The target is a MarR family DNA-binding transcriptional regulator from Bradyrhizobium erythrophlei, or possibly one domain of it. The site is rich in positive charge and spans a helix and neighboring loops and strands. The binder is a helical miniprotein of 89 residues. Structures and outcomes here are all computed, with each effect resting on a model's assessment of the interface.

Target sequence: MTNLSPHQKTLMTAERQAVAQALFLALEPFVKESPTITLGNFMTFLRVASAEGKGVTEYADAAGVYKTVMTRHLLDLGDRDRHGEDGLGFIQQVRDRKDMRINRAWITHKGASFLDSAYKALSLLLRA

Starting binder: SIEKLKEILKEIAENVKKGIPDKELNKEAIELMQEIAEELDEDDYMIASYIVDFLDIEIEDEEGEMDEEDIKYLVSLIDKLIKILERMQ

Here is the predicted structure of the unmutated complex.
């Protein structure tokens, strides 16, 4: 005697599928650039992109994480990661000569170019 | 002074290798690096700034210990800064 499994009914609407596809297309270039990029790294990149020129304390407070966690994210996103290897290069940190603890983050040309790719993917969703 | 900063940096490098951070020594090193910051050119200042970033991790971080690669990089930066300081004398 064999039992038949019931068919799974989809919870996906056309709108849910479109959002999933748009997010996939928007994020895929970042994952290809760094297969080990974390969501924390990516969210920090977006925080800098949304409001440039702030310091680690301001970004850490906004993200609700310790300053040390944000320091690691900002290092990884820059030209050198916290292990001494090449970083992602999406941001650059401009340091204050009068106070070495003041380090302000800005988007690089590379970071802006990757955001352009995400914009194009999301714009396809909005047109549909 | 430069001599005191060099001595402190050497001690920090040894402590980091042994996994025994000293938060007060790190704070003193940051203060001394700030005192000489205007005398450093851009490249040398960047080295000091990266050291500050790592030393702050040891001061503030309850959960984030440096792994072996972080330690190696920090020690290499400290060695570079010590040589820079020797040339400034």
């Amino acid at each position: 005697m064999t039992n038949l499994s019931p068919h799974q009914k989809t919870l996906m609407t056309a709108e849910r599928q479109a959002v999933a596809q748009a997010l996939f297309l928007a994020l895929e270039p970042f994952v290809k650039e760094s297969p080990t990029i974390t969501l924390g790294n990516f969210m920090t990149f977006l925080r800098v992109a949304s409001a440039e020129g702030k310091g680690v304390t301001e970004y850490a407070d906004a993200a609700g994480v310790y300053k040390t966690v944000m320091t690691r994210h900002l290092l990884d996103l820059g030209d050198r990661d916290r292990h001494g290897e090449d970083g992602l290069g999406f941001i650059q940190q401009v340091r204050d000569r009068k106070d070495m603890r003041i380090n302000r983050a800005w988007i690089t040309h590379k970071g802006a170019s990757f955001l352009d790719s995400a914009y194009k993917a999301l714009s396809l969703l909005l047109r549909a | 002074s430069i001599e005191k900063l060099k001595e402190i940096l050497k001690e920090i490098a040894e402590n980091v290798k042994k996994g025994i951070p000293d938060k007060e020594l790190n704070k003193e090193a940051i203060e001394l690096m700030q005192e000489i910051a205007e005398e450093l050119d851009e490249d040398d200042y960047m080295i000091a700034s990266y050291i500050v970033d790592f030393l702050d991790i040891e001061i503030e971080d309850e959960e984030g210990e440096m792994d072996e690669e972080d330690i190696k990089y920090l020690v290499s930066l400290i060695d570079k800064l010590i040589k820079i300081l020797e040339r400034m004398q």

At the start, the binder's third helix lies across the site. Its Tyr45 and Val52 touch the target's Met100, its Asp53 and Asp56 form salt bridges with the target's Arg95 and Lys67, and its Ile57 rests on the target's helix. From the second helix, binder Gln34 reaches the loop around target Met100, while the fourth helix faces the loop carrying target Arg82 and His83. Each trial alters the current lead, meaning the best design so far, and is compared with it. Changes always name binder residues.

What happens with Ile57→Leu? The design ranks about the same, and the starting binder remains the current lead. Isoleucine in the third helix lies against the target's Thr68 and Thr71, and leucine keeps those neighbors while adding Lys67. This patch seems to accept either branching pattern in a hydrophobic side chain of this size.

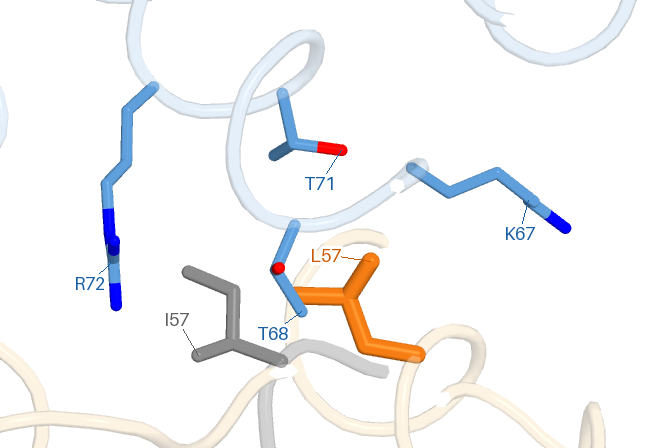
Ile57→Leu beside target Lys67, Thr68, Thr71 and Arg72, with the old side chain gray, the new one orange and target residues blue. In every panel, a dashed line is a polar contact in that particular model; the description keeps to bonds found in a majority of the models.

How does Asp41→Ala fare? The predicted effect is neutral, and the change is left behind. This loop aspartate only grazes the target's Arg97, and alanine makes no lasting contact, so the lost charge was probably contributing little. A salt bridge appears elsewhere, between binder Glu60 and target Lys67, without lifting the design.

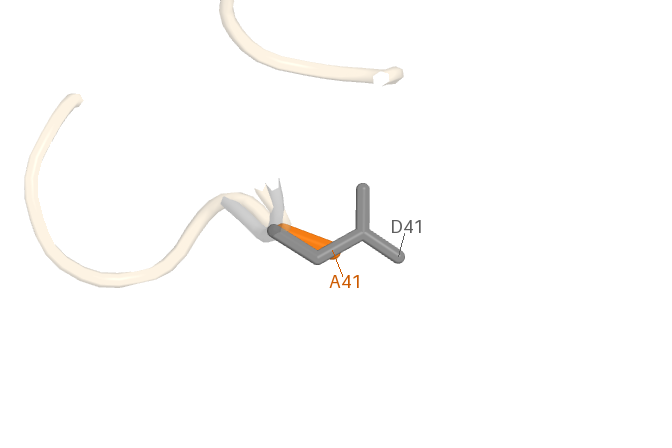
Asp41→Ala, with the old binder laid onto the new pose and no target residue close enough to draw.

What about Glu42→Gln/Tyr50→Ser, both in the third helix? The pair scores level with the current lead and is not kept. Position 42 skims the target's Arg97 with or without its charge. Tyr50 brushes the target's Asp79 and Arg95, and serine brushes Leu75 and Arg95. Neither position appears to bear much load in this design.

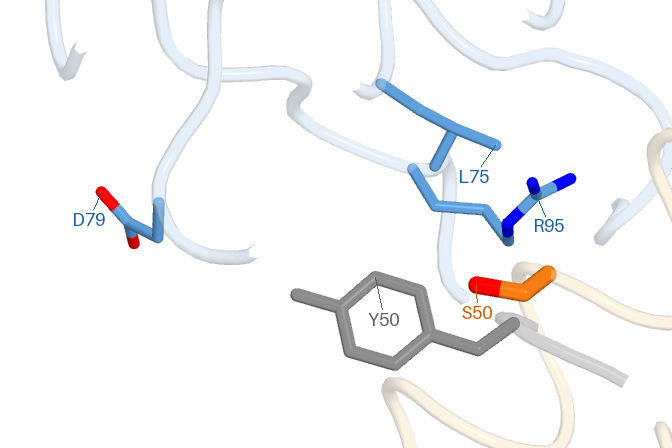
Tyr50→Ser near target Leu75, Asp79 and Arg95.

What does Val52→Tyr do? The design is expected to be a stronger binder and becomes the current lead. Valine in the third helix touches the target's Met100 and Arg101, and tyrosine extends that coverage to Arg95, although binder Ile30 loses touch with Arg101. A flat ring can lie along both methionine and the hydrocarbon stem of arginine, which plausibly explains the gain.

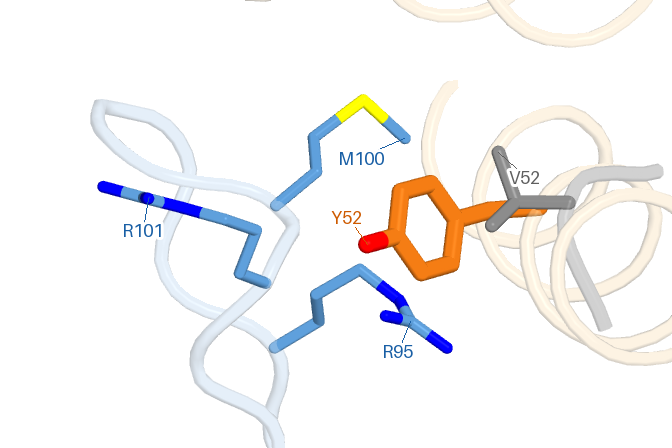
Val52→Tyr among target Arg95, Met100 and Arg101.

Next door, what comes of Asp53→Glu? It ranks lower and is dropped. Glutamate carries the same charge on a longer arm, preserving the salt bridge with the target's Arg95 and adding contact with Thr71. The contacts therefore do not explain the decline, though a more flexible side chain may cost more to hold in place.

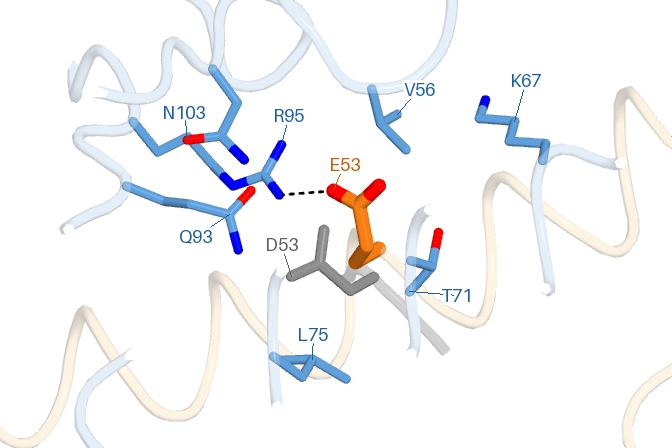
Asp53→Glu with target residues including Thr71, Arg95 and Asn103.

How is Ala48→His received? It scores far below the current lead, so alanine stays. The alanine sits in the third helix, just within reach of the target's Met100. With histidine, the model cannot place the binder with confidence, leaving no reliable new contacts to read. One possibility is that a bulky, polar ring crowds a spot with room for little more than a methyl group.

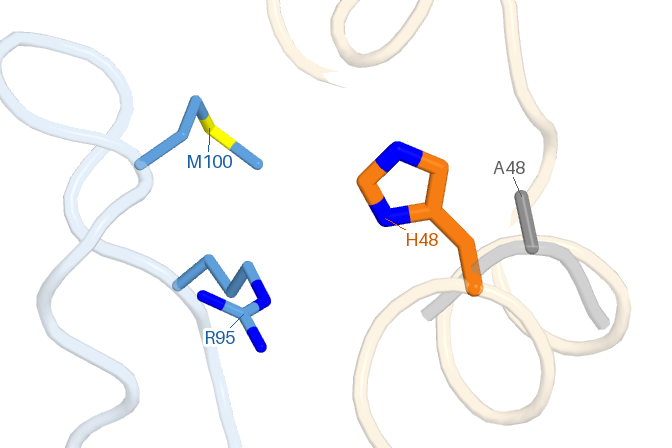
Ala48→His near target Arg95 and Met100.

Where does Leu40→Trp/Glu69→Gly lead? The predicted effect is positive, and both changes are carried forward. Loop position 40 hydrogen-bonds to the target's Arg97 through its own backbone, before and after. In the fourth helix, Glu69 rests against and hydrogen-bonds to the target's His83, which glycine hardly reaches.

The new contacts arise in another binder loop: Glu60 forms a salt bridge with target Lys67, Glu62 bonds to that lysine's backbone, and the backbone of Glu63 bonds to target Thr68. The benefit may thus be indirect, and neither change can be credited alone.

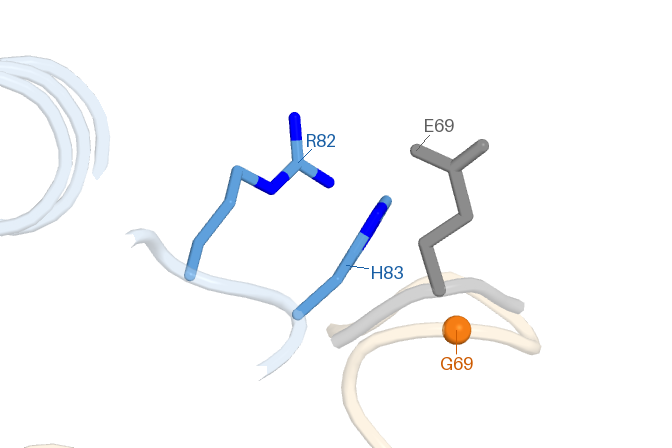
Glu69→Gly beside target Arg82 and His83.

What follows from Tyr73→Met? The design is predicted to bind more weakly, and tyrosine stays. Its ring, on the fourth helix, covers the target's Arg82, His83 and Gly84, whereas methionine touches only Arg82. The recently gained hydrogen bonds of binder Glu62 and Glu63 also disappear, despite new contacts elsewhere. A broad ring seems to suit this target loop better than a slender, flexible chain.

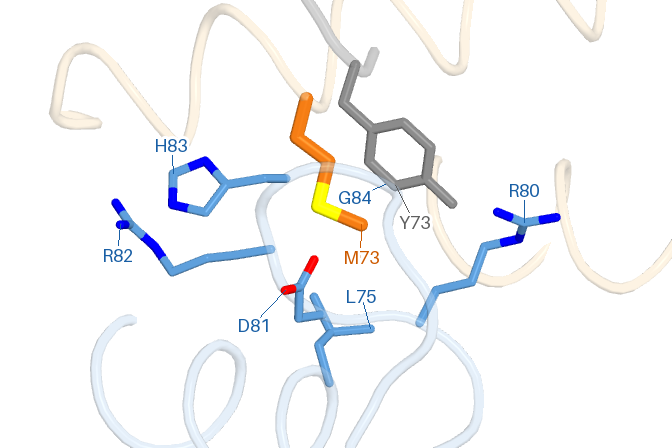
Tyr73→Met at the target loop containing Arg82, His83 and Gly84.

In the second helix, what is the effect of Gln34→Thr? It is negative in the prediction, so the current lead stands. Glutamine hydrogen-bonds to the backbone of the target's Arg97, Lys98 and Met100. Threonine still touches Met100 but makes none of those bonds. Its short, branched side chain probably cannot present polar groups to the loop as an amide can.

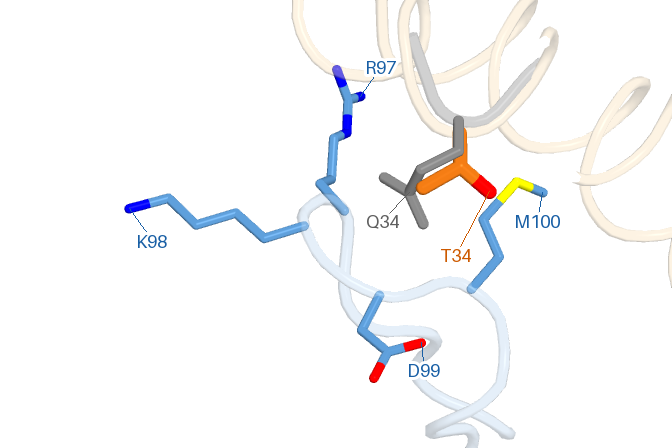
Gln34→Thr beside target Arg97, Lys98, Asp99 and Met100.

How does Phe54→Val/Tyr73→Arg turn out? It ranks much lower and is discarded. Position 54, in the third helix, only skims the target's Arg82 as either residue. Arg73 trades the ring's contact with target Arg82, His83 and Gly84 for a hydrogen bond to the His83 backbone. The binder also shifts, and its Ile57 leaves target Thr68. Losing the ring and adding positive charge near arginines could both hurt, but the valine's share is unknown.

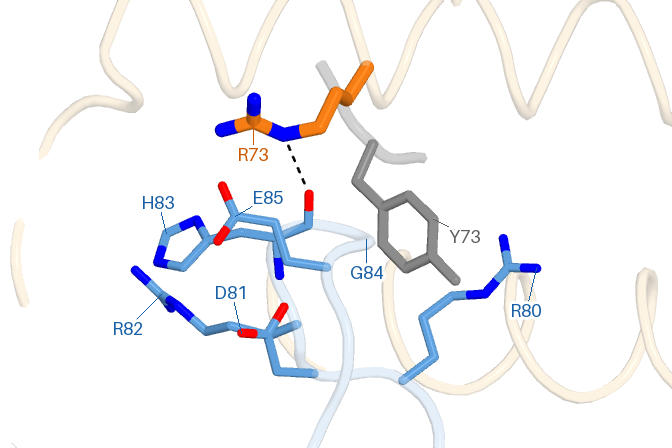
Tyr73→Arg at the target loop running from Arg80 to Glu85.

And Met33→Ser/Phe54→Leu? This design is expected to be a much weaker binder and is set aside. Position 33, in the second helix, keeps touching the target's Met100, and leucine actually meets target Arg82 more fully than phenylalanine did. However, the binder settles differently: Gln34 loses its bond to target Arg97, and Ser49 and Tyr52 lose contacts with target Arg95. New bonds elsewhere apparently fail to compensate, and either change could be responsible.

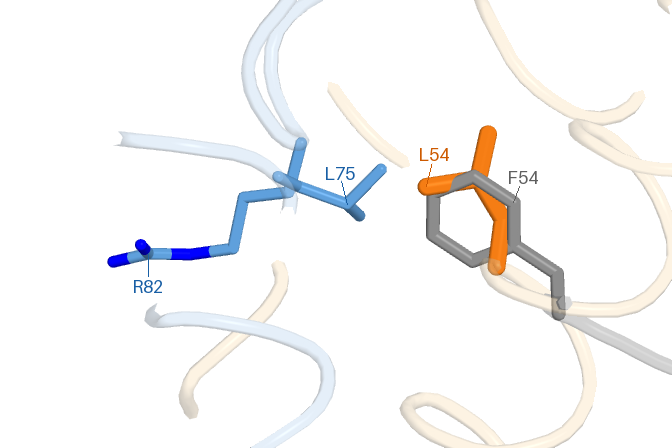
Phe54→Leu near target Leu75 and Arg82.

What results from Phe54→Tyr/Asp70→Glu? The design is predicted to bind much more tightly and takes over as the current lead. Where phenylalanine just reached the target's Arg82, tyrosine lies against Leu75 and Arg82 and hydrogen-bonds to the Arg82 backbone, presumably through its added hydroxyl. In the fourth helix, Glu70 keeps aspartate's salt bridges to target Arg72 and Arg82, and trades a hydrogen bond to His83 for close contact with Arg82 and His83.

Binder Ile57, Glu60 and Glu63 also gain contacts along the target's helix. The pair seems to seat this side of the interface more snugly, though the individual contributions cannot be separated.

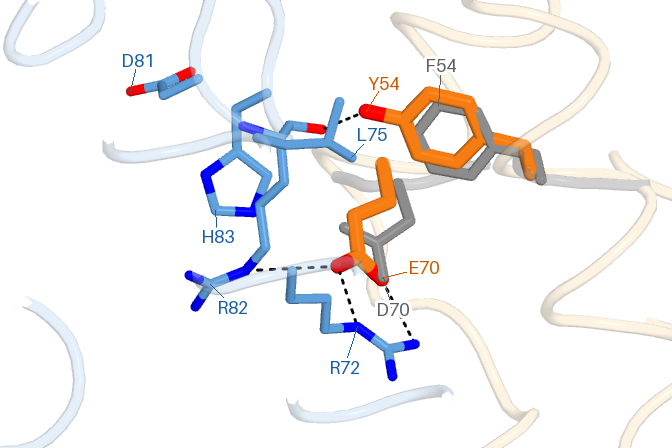
Phe54→Tyr/Asp70→Glu among target Arg72, Leu75, Asp81, Arg82 and His83.

What do Tyr45→Phe/Tyr52→Val bring to the third helix? The design scores below the current lead, and both tyrosines remain. Phe45 still lies against the target's Arg95, Arg97 and Met100 but, lacking a hydroxyl, loses the hydrogen bond to the Asp96 backbone. Val52 touches target Arg95 and Met100, as tyrosine does here, with a smaller side chain. Since valine ranked below tyrosine earlier, the missing hydroxyl at 45 need not be the cause.

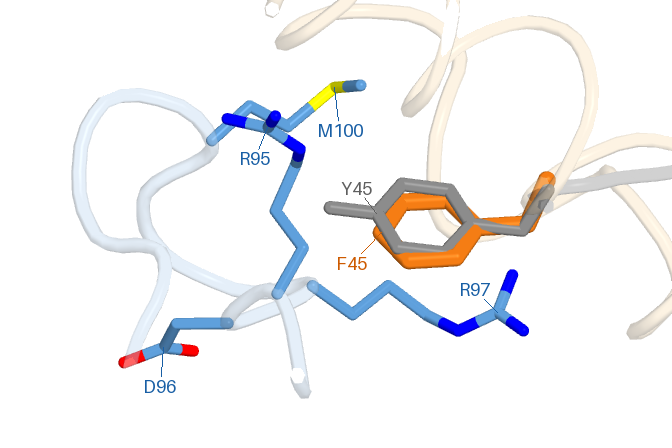
Tyr45→Phe beside target Arg95, Asp96, Arg97 and Met100.

What becomes of Tyr52→Trp/Glu62→Gln? The predicted effect is strongly negative, and neither change is kept. Tryptophan leaves the target's Arg95 and Met100 and touches Arg101 instead. In the binder's loop, Glu62 rests on target Tyr66 and bonds through its backbone to Thr68, while glutamine holds no stable contact. Binder Tyr45 also loses its bond to target Asp96. The double ring may be too large, but the loop change could matter as much.

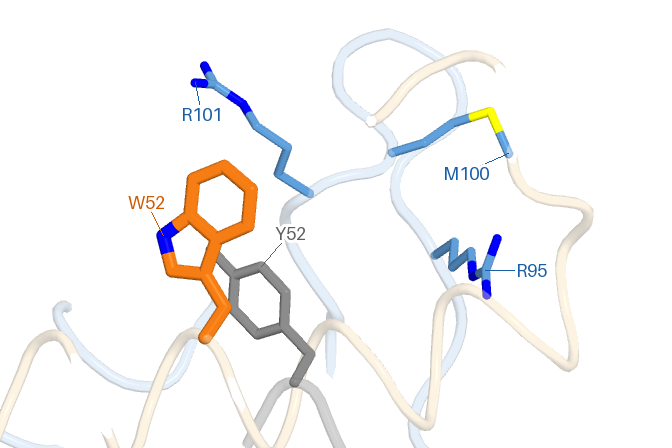
Tyr52→Trp near target Arg95, Met100 and Arg101.

How does Gln34→Asn/Glu65→Gly compare? It ranks about even, leaving the current lead in place. Asparagine still touches the target's Met100 and hydrogen-bonds to the loop backbone, at Lys98 and Met100 instead of Arg97 and Met100. Loop position 65 gives up its backbone bond to target Arg72. Set beside the threonine result, this suggests that the amide at 34 matters more than its exact length.

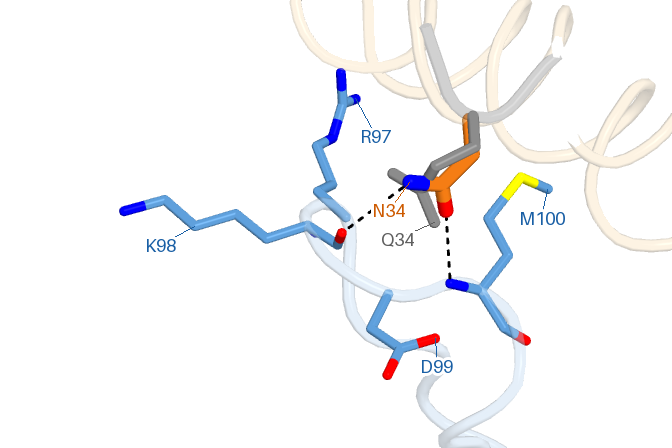
Gln34→Asn beside target Arg97, Lys98, Asp99 and Met100.

What is the outcome of Asp53→Glu/Glu60→Arg? The design is predicted to bind more weakly and is dropped. Glu53 keeps its contacts with the target's Thr71 and Arg95 and adds a hydrogen bond to Asn103. Arg60 replaces a salt bridge to target Lys67 with a nearby like charge, and no longer touches Thr68. Repulsion is a reasonable suspect, but Glu53 ranked lower on its own, so the arginine cannot be singled out.

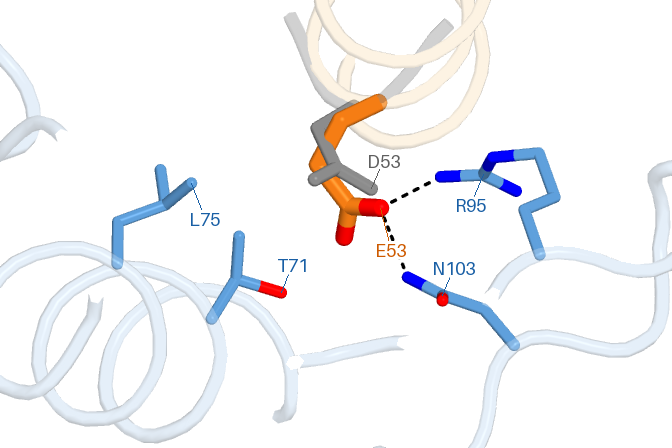
Asp53→Glu among target Thr71, Leu75, Arg95 and Asn103.

Where does Asp53→Tyr/Ile57→Leu land? It scores about the same as the current lead and is not adopted. Tyr53 gives up the salt bridge to the target's Arg95 but lies against Leu75, Gln93 and Arg95, with hydrogen bonds to Gln93 and Asn103. Leu57 keeps target Thr68 and Arg72 and loses Thr71. As leucine alone was neutral earlier, the tyrosine's new contacts may roughly repay the lost charge pairing.

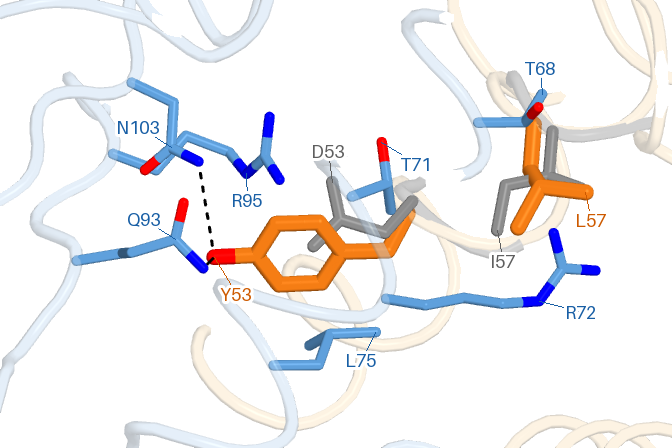
Asp53→Tyr/Ile57→Leu with target Thr68, Thr71, Arg72, Leu75, Gln93, Arg95 and Asn103.

The best design overall carries Leu40→Trp/Val52→Tyr/Phe54→Tyr/Glu69→Gly/Asp70→Glu. It ranks far higher than the start, and its interface is modelled with confidence.

Final binder: SIEKLKEILKEIAENVKKGIPDKELNKEAIELMQEIAEEWDEDDYMIASYIYDYLDIEIEDEEGEMDEGEIKYLVSLIDKLIKILERMQ

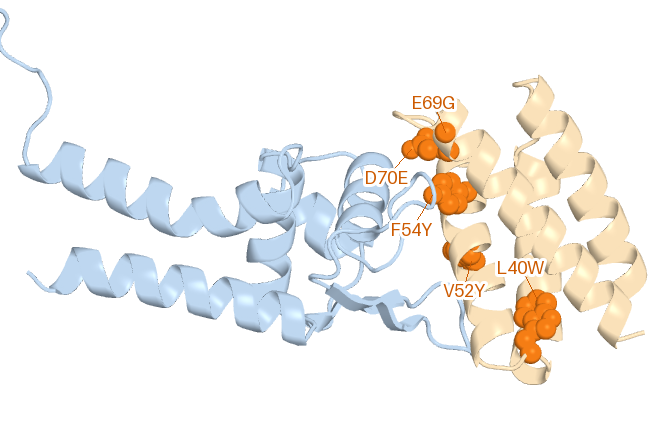
The whole final complex, with the target pale blue, the binder pale orange and side chains that differ from the start as orange spheres.

Against this target, the predictions favor tyrosines that lie along long side chains and loops: binder Tyr45 and Tyr52 around target Arg95 and Met100, Tyr54 against Leu75 and Arg82, and Tyr73 over His83 and Gly84. They also favor an amide at binder position 34 to bond with the target's backbone, alanine at 48, and isoleucine or leucine at 57. Acids complete the preferred interface, with binder Asp56 and Glu60 facing target Lys67, and Glu70 facing Arg72 and Arg82. Binder position 53 accepts aspartate or, apparently, tyrosine beside target Arg95.

On the binder, the predictions argue against threonine at 34, histidine at 48, glutamate at 53 and methionine at 73. With less certainty, because these came in pairs, they disfavor serine at 33, phenylalanine at 45, tryptophan at 52, valine or leucine at 54, glutamine at 62, and positive charge at 60 or 73.